Our target is a DUF2188 domain-containing protein from Burkholderiales.

Target sequence: MTVRYSFATRRGTFHIIPTRDGRWHAVFNDQSLGSYHTPAQAADDLAMGTTFSPGFDTSVLGISDDIGDWDRHPIAL

Starting minibinder: DDPFIRRIVRSHRNPDARRFLAGAAGQLHRFGARGELASARFAYFRRRALKKLGRIAADHGLSAARLRRDFDRLAERVRRLQ

The predicted pose of the binder on its target:
Amino acid sequence: MTVRYSFATRRGTFHIIPTRDGRWHAVFNDQSLGSYHTPAQAADDLAMGTTFSPGFDTSVLGISDDIGDWDRHPIAL
Amino acid sequence: DDPFIRRIVRSHRNPDARRFLAGAAGQLHRFGARGELASARFAYFRRRALKKLGRIAADHGLSAARLRRDFDRLAERVRRLQ
């Protein structure tokens, strides 16, 4: 319940972070690329290149569409 | 920044549908710029996009048929802009 996800690419690290409203944000360089019902949906859109754009095509970076392949990090608070 | 594409995307009041269609329009432009709108790679992208629109429709009580039709309208518009 209290985790965030990260996936490193050659352009930098993408994050999937929970918010208090029960949604999950895809994040790059502190910019939200969209809000999702589940982390799996965020990962899938990043892999497909169908988030809000960070200024480049995320579909060519090797991002896994399987949230189980992402690095999991406990949230300290 | 095509006015037709913007109008279609903004006609969807649900923010998850609007976000997906906006992102998909970006990918459609990339496929178009590469001359790949008749490719197997595009057919696979389209199949996945329509599946995700079906999921969004089911999650929010929206018309899957309308979302799929509007996706194909975006793709056709991009094809003509080439």
């Amino acid at each position: 319940m209290t985790v965030r996800y990260s996936f490193a690419t050659r352009r930098g690290t993408f994050h999937i972070i929970p918010t208090r409203d029960g949604r999950w944000h895809a994040v790059f360089n502190d910019q939200s690329l969209g809000s999702y019902h589940t982390p799996a949906q965020a990962a899938d859109d990043l892999a497909m290149g169908t988030t809000f754009s960070p200024g480049f095509d995320t579909s060519v970076l090797g991002i896994s569409d399987d949230i189980g392949d992402w690095d999991r990090h406990p949230i300290a608070l | 920044d095509d006015p037709f594409i913007r109008r279609i995307v903004r006609s969807h009041r649900n923010p998850d549908a609007r976000r997906f269609l906006a992102g998909a329009a970006g990918q459609l432009h990339r496929f178009g710029a590469r001359g790949e709108l008749a490719s197997a790679r595009f057919a696979y992208f389209r199949r996945r996009a329509l599946k995700k629109l079906g999921r969004i429709a089911a999650d929010h009580g929206l018309s899957a048929a309308r979302l799929r039709r509007d996706f194909d309208r975006l793709a056709e518009r991009v094809r003509r802009l080439q």

The structures here are computed, so every binding effect is a prediction rather than a measurement.

## Round 1: Positions 48 and 52

If we make Arg48→Ser and Lys52→His in the starting binder, our first template, binding is probably severely compromised. On helix 3, Arg48 forms salt bridges with the target's Asp44 and Asp65, and Lys52 with its Asp44 and Asp45; both lean on its Met48. The variant cannot be placed reliably, plausibly because this acidic patch loses its positive partners.

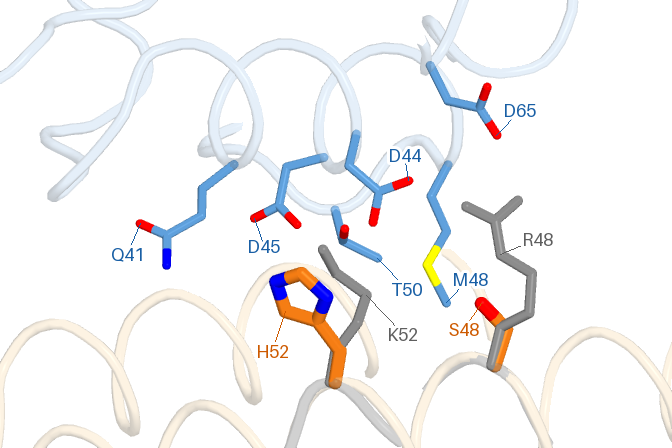
Arg48→Ser and Lys52→His overlaid on the template's pose, with old side chains gray, new ones orange, and target residues including Asp44, Asp45 and Asp65 blue. Dashes in these pictures mark polar contacts in a single prediction; the text follows the consensus of the predictions, so the two can differ.

## Round 2: Position 20

The predicted affinity with Phe20→Asn trails far behind the template's. Phe20, on helix 2, rests against target Thr50, while the variant finds no convincing fit. A small polar amide probably cannot replace the ring's packing.

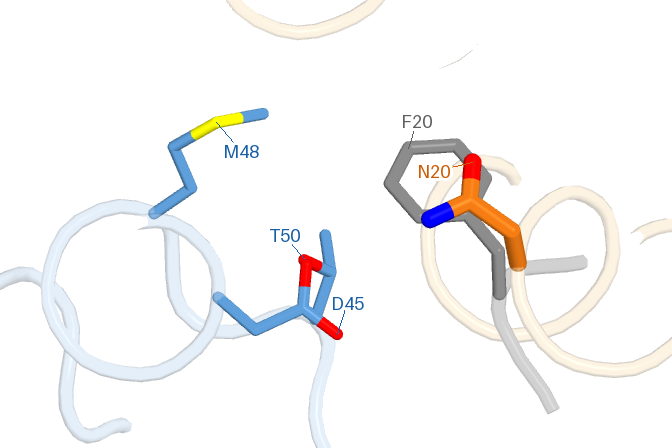
Phe20→Asn beside target Asp45, Met48 and Thr50.

## Round 3: Position 27

For the Gln27→Thr variant, the modeled interface binds much worse. Gln27 reaches from helix 2 to target Gly49; with threonine, the binder's placement becomes uncertain. The shorter, branched side chain may lack the necessary reach.

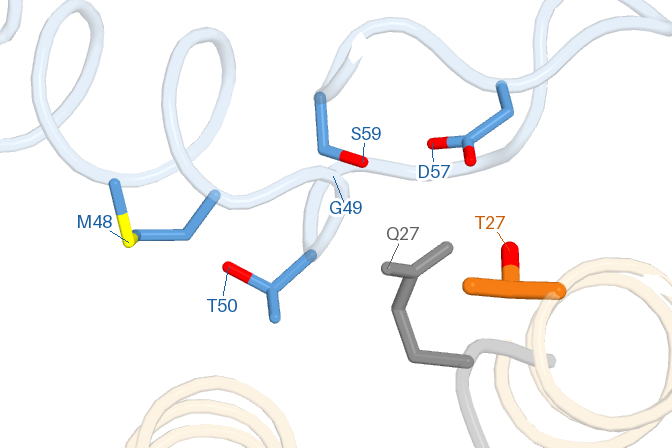
Gln27→Thr near target Gly49, Asp57 and Ser59.

## Round 4: Positions 20 and 52

As far as predicted binding goes, Phe20→Tyr with Lys52→Glu is highly detrimental. No dependable complex emerges. Glutamate would face the target's Asp44 and Asp45 with like charge, and tyrosine adds a hydroxyl near its Thr50, so either could be responsible.

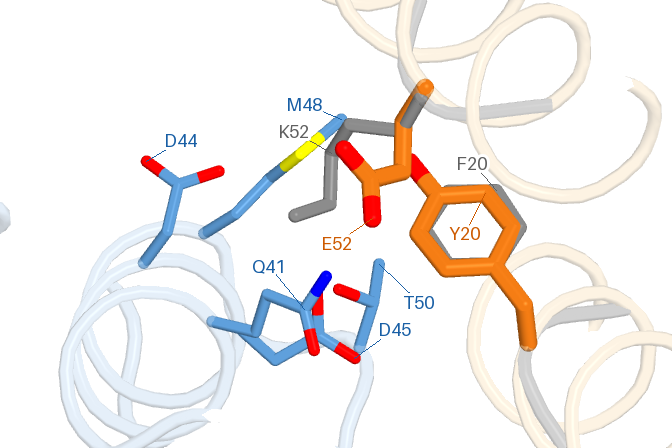
Phe20→Tyr and Lys52→Glu overlaid on the template's pose, near target Asp44, Asp45 and Thr50.

## Round 5: Positions 20 and 24

With Phe20→Met and Ala24→Ile, predicted binding is on par with the template, which we keep. Methionine lies against target Asp45 instead of Thr50, while binder position 24 only grazes that threonine either way. A sizable nonpolar side chain can apparently stand in for the ring, at least in this pairing.

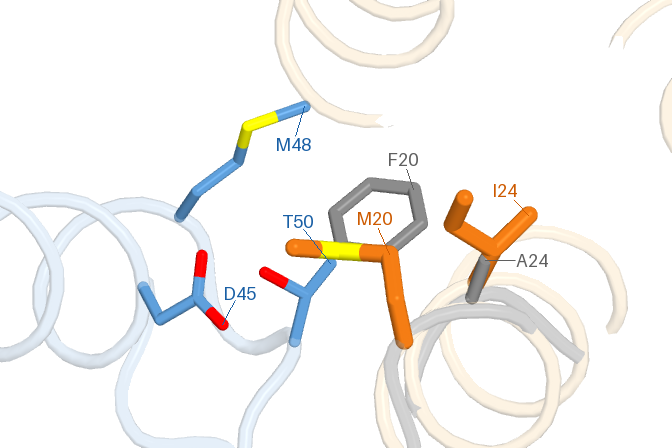
Phe20→Met and Ala24→Ile with target Asp45, Met48 and Thr50.

## Round 6: Position 45

If we make Phe45→Leu, we expect binding to suffer badly. Phe45, on helix 3, covers target Met48 and Thr50, and the leucine variant has no clear docking position. Being hydrophobic seems insufficient here.

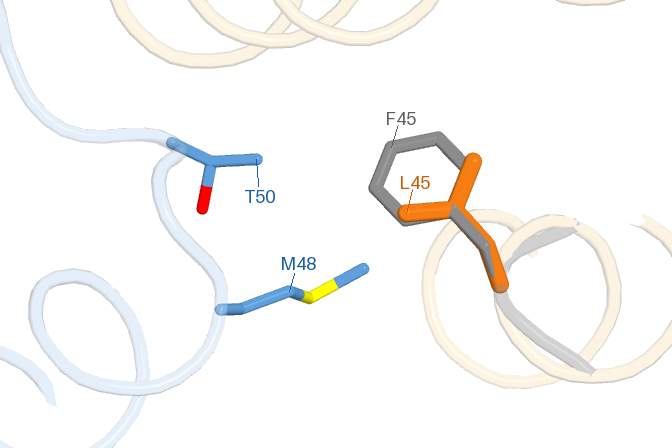
Phe45→Leu overlaid on the template's pose, beside target Met48 and Thr50.

## Round 7: Positions 27 and 52

The computed affinity conferred by Gln27→Thr with Lys52→Glu trails the template's. The binder docks differently: residue 27 moves from target Gly49 to Thr50, and residue 52 abandons its salt bridges to rest on target Phe52. That rearrangement may be why the loss is milder than with Gln27→Thr alone.

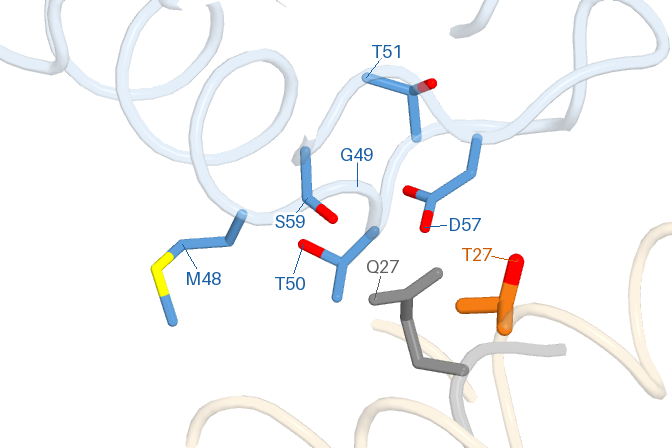
Gln27→Thr near target Gly49, Thr50 and Thr51.

## Round 8: Position 45

The Phe45→Met variant is predicted to bind much worse. Packing against target Met48 and Thr50 gives way to an uncertain arrangement. Taken with leucine, this suggests that the site needs a broad, flat aromatic ring.

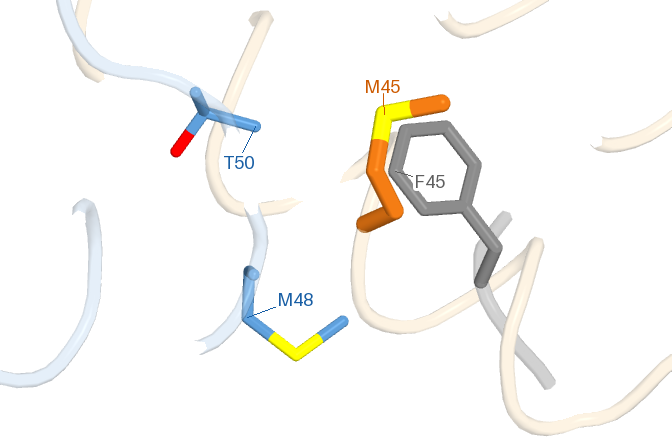
Phe45→Met beside target Met48 and Thr50.

## Round 9: Positions 19 and 59

For modeled binding, Arg19→Ile with Asp59→Thr is strongly detrimental. Arg19, on helix 2, hydrogen-bonds to the target's Tyr36, lies against that ring and its Phe52, and pairs with its Asp45. Binder Asp59 merely brushes target His37 and Gln41. The variant has no trustworthy placement; losing arginine's contacts is the likelier cause, though the mutations are not separated.

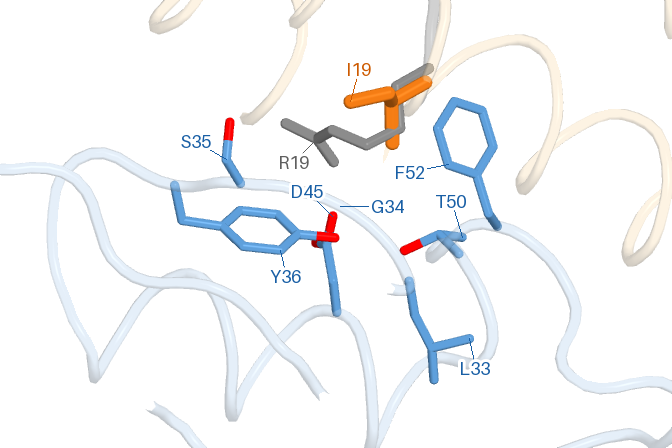
Arg19→Ile among target Tyr36, Asp45 and Phe52.

## Round 10: Position 35

With Gly35→Asn, the binder is predicted to hold tighter than the template. This binder loop position makes no lasting target contact before or after, so the contacts do not explain the gain. The variant becomes our template.

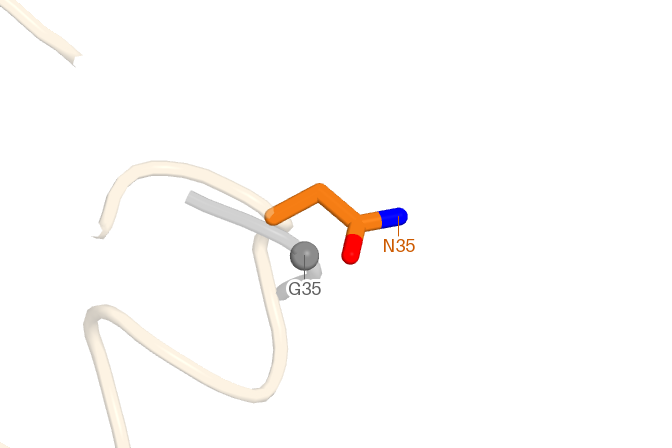
Gly35→Asn, with no target residue close enough to draw.

## Round 11: Position 30

If we make Arg30→Met, binding is expected to weaken. In this template, Arg30 on helix 2 both touches target Asp57 and forms a salt bridge with it; methionine keeps only the packing. Other contacts shift, including a new bridge from binder Arg34 to that aspartate, but apparently do not compensate.

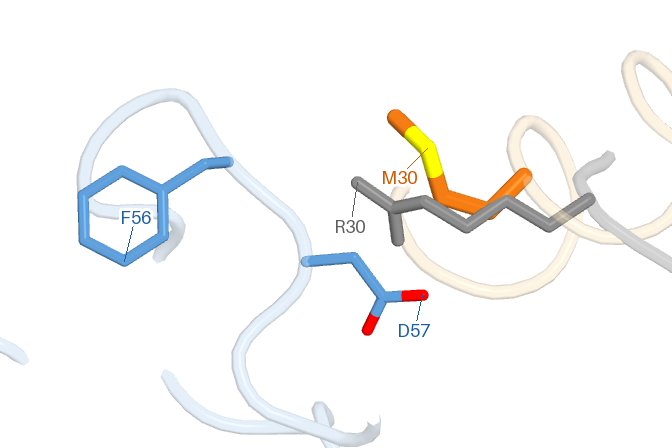
Arg30→Met beside target Phe56 and Asp57.

## Round 12: Position 19

The predicted affinity conferred by Arg19→Gln exceeds the template's. Glutamine gives up the salt bridge to target Asp45 and the packing against target Tyr36, but still hydrogen-bonds to that tyrosine and rests on the target's Gly34 and Phe52. It also adds a hydrogen bond to the backbone of target Ser35. An amide may suit this strand, offering bonds that isoleucine cannot. We carry it forward.

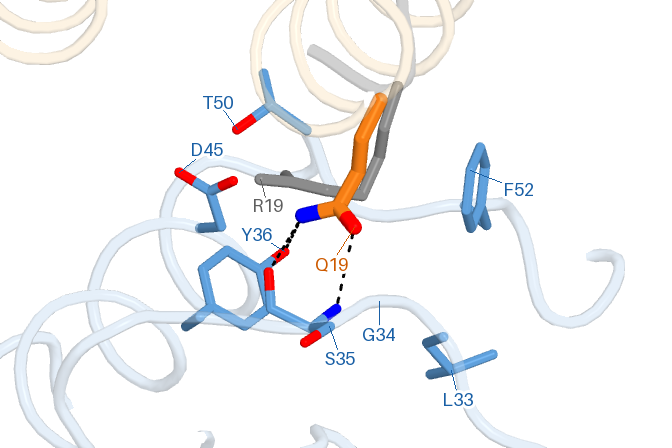
Arg19→Gln with target Gly34, Ser35, Tyr36 and Phe52.

## Round 13: Positions 59 and 60

For the variant with Asp59→His and His60→Asp, the modeled interface binds better. On helix 3, position 59 goes from skimming target His37 to packing against it, while position 60 loses its hydrogen bond to that residue and hardly reaches it. Histidine may be better placed at 59, but we cannot credit either mutation alone. Both join the template.

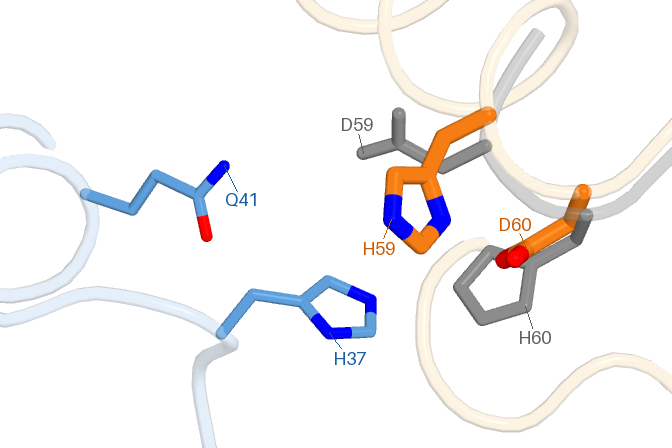
Asp59→His and His60→Asp beside target His37 and Gln41.

## Round 14: Positions 16 and 27

As far as computed binding goes, Asp16→Ser with Gln27→Asn is very damaging. Asp16, on helix 2, pairs with the target's Arg23 and hydrogen-bonds to its His37; Gln27 now hydrogen-bonds to its Asp57 and Ser59. The variant settles into no reliable position, perhaps because the shorter side chains cannot maintain these links.

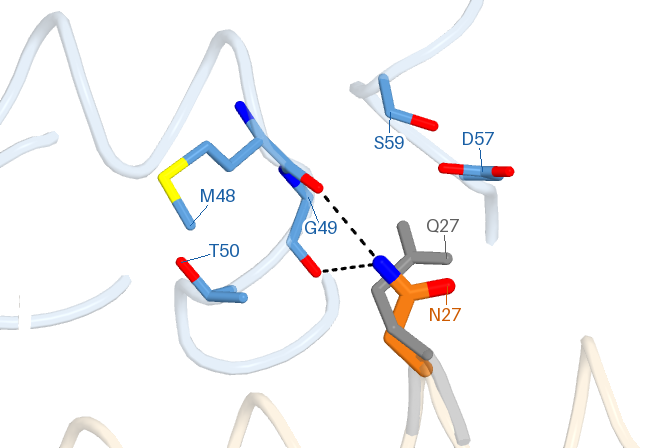
Gln27→Asn near target Gly49, Asp57 and Ser59.

## Round 15: Position 52

With Lys52→Arg, predicted binding is about level with the template. Arginine keeps the bridge to target Asp45 but trades the target's Asp44 and Met48 for packing against its Gln41. Elsewhere, binder Phe20 gains contact with target Met48, and binder Arg34 loses the bridge it now makes to target Asp57. Either positive residue seems workable, and we keep lysine.

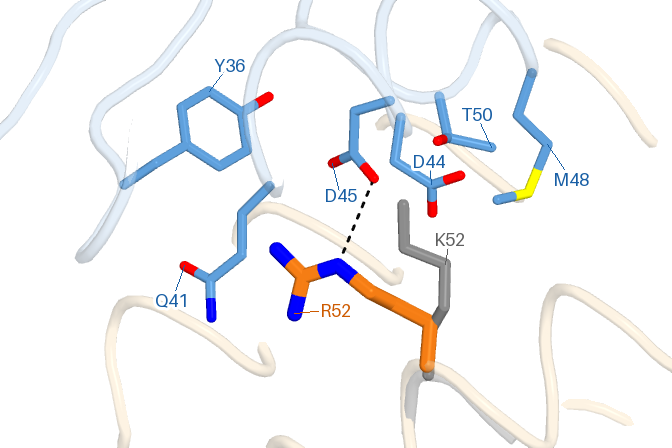
Lys52→Arg among target Gln41, Asp44, Asp45 and Met48.

## Round 16: Position 24

If we make Ala24→Ile alone, modeled binding is essentially untouched. Both side chains only graze target Thr50, so the added bulk seems to contribute little. Binder Arg34 and Arg48 lose bridges to target Asp57 and Asp65, respectively, without evident cost. Alanine stays.

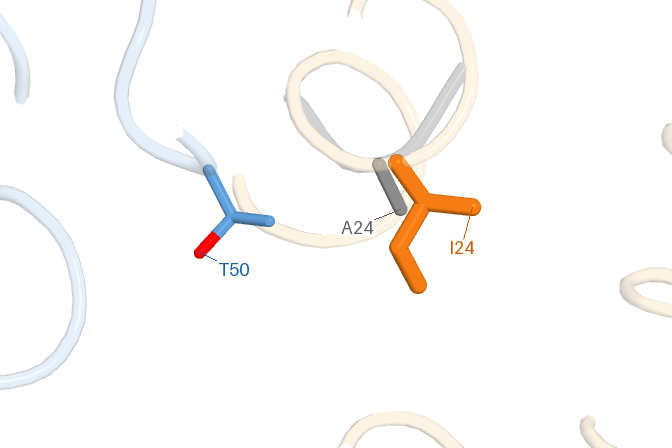
Ala24→Ile beside target Thr50.

## Round 17: Positions 22 and 27

The expected affinity with Ala22→Val and Gln27→Asn falls far below the template's. Valine, like alanine, meets target Phe52. Asparagine exchanges contacts with target Gly49, Asp57 and Ser59 for a hydrogen bond to the backbone of target Met48. Binder Arg30 gains a bond to the target's Gly49 backbone, while binder Phe20 loses contact with target Asp45. Lost reach at 27 would fit the earlier rounds, though valine may contribute.

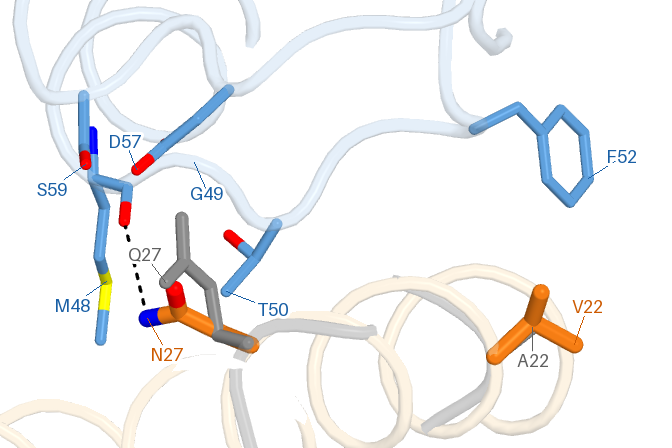
Ala22→Val and Gln27→Asn with target Met48, Gly49, Phe52, Asp57 and Ser59.

## What this target asks of a binder

The best design overall carries Arg19→Gln, Gly35→Asn, Asp59→His and His60→Asp, and is predicted to bind far better than the start.

Final sequence: DDPFIRRIVRSHRNPDARQFLAGAAGQLHRFGARNELASARFAYFRRRALKKLGRIAAHDGLSAARLRRDFDRLAERVRRLQ

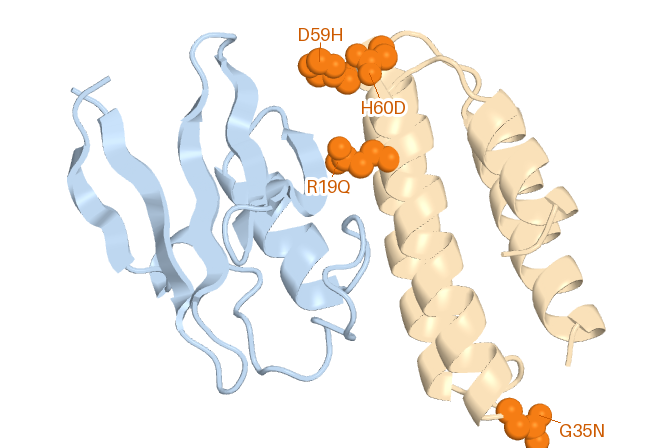
The whole final complex, with the target pale blue, the binder pale orange, and side chains that differ from the start as orange spheres.

On binder helix 3, the predictions favor an aromatic ring at 45 over target Met48 and Thr50, and positive side chains at 48 and 52 facing target Asp44, Asp45 and Asp65. They also favor the binder's His59 and Asp60 together near target His37 and, for reasons unclear, Asn35 in the binder's loop.

On helix 2, they favor a large nonpolar residue at 20 and glutamines at 19 and 27, the first bonding to target Ser35 and Tyr36, the second to target Asp57 and Ser59. Binder Asp16 complements target Arg23, while binder Arg30 and Arg34 meet target Asp57.

The predictions argue against shortening the binder's Gln27, putting a small polar residue at 20, replacing the ring at 45 with an aliphatic chain, or removing the positive charges that face the target's aspartates.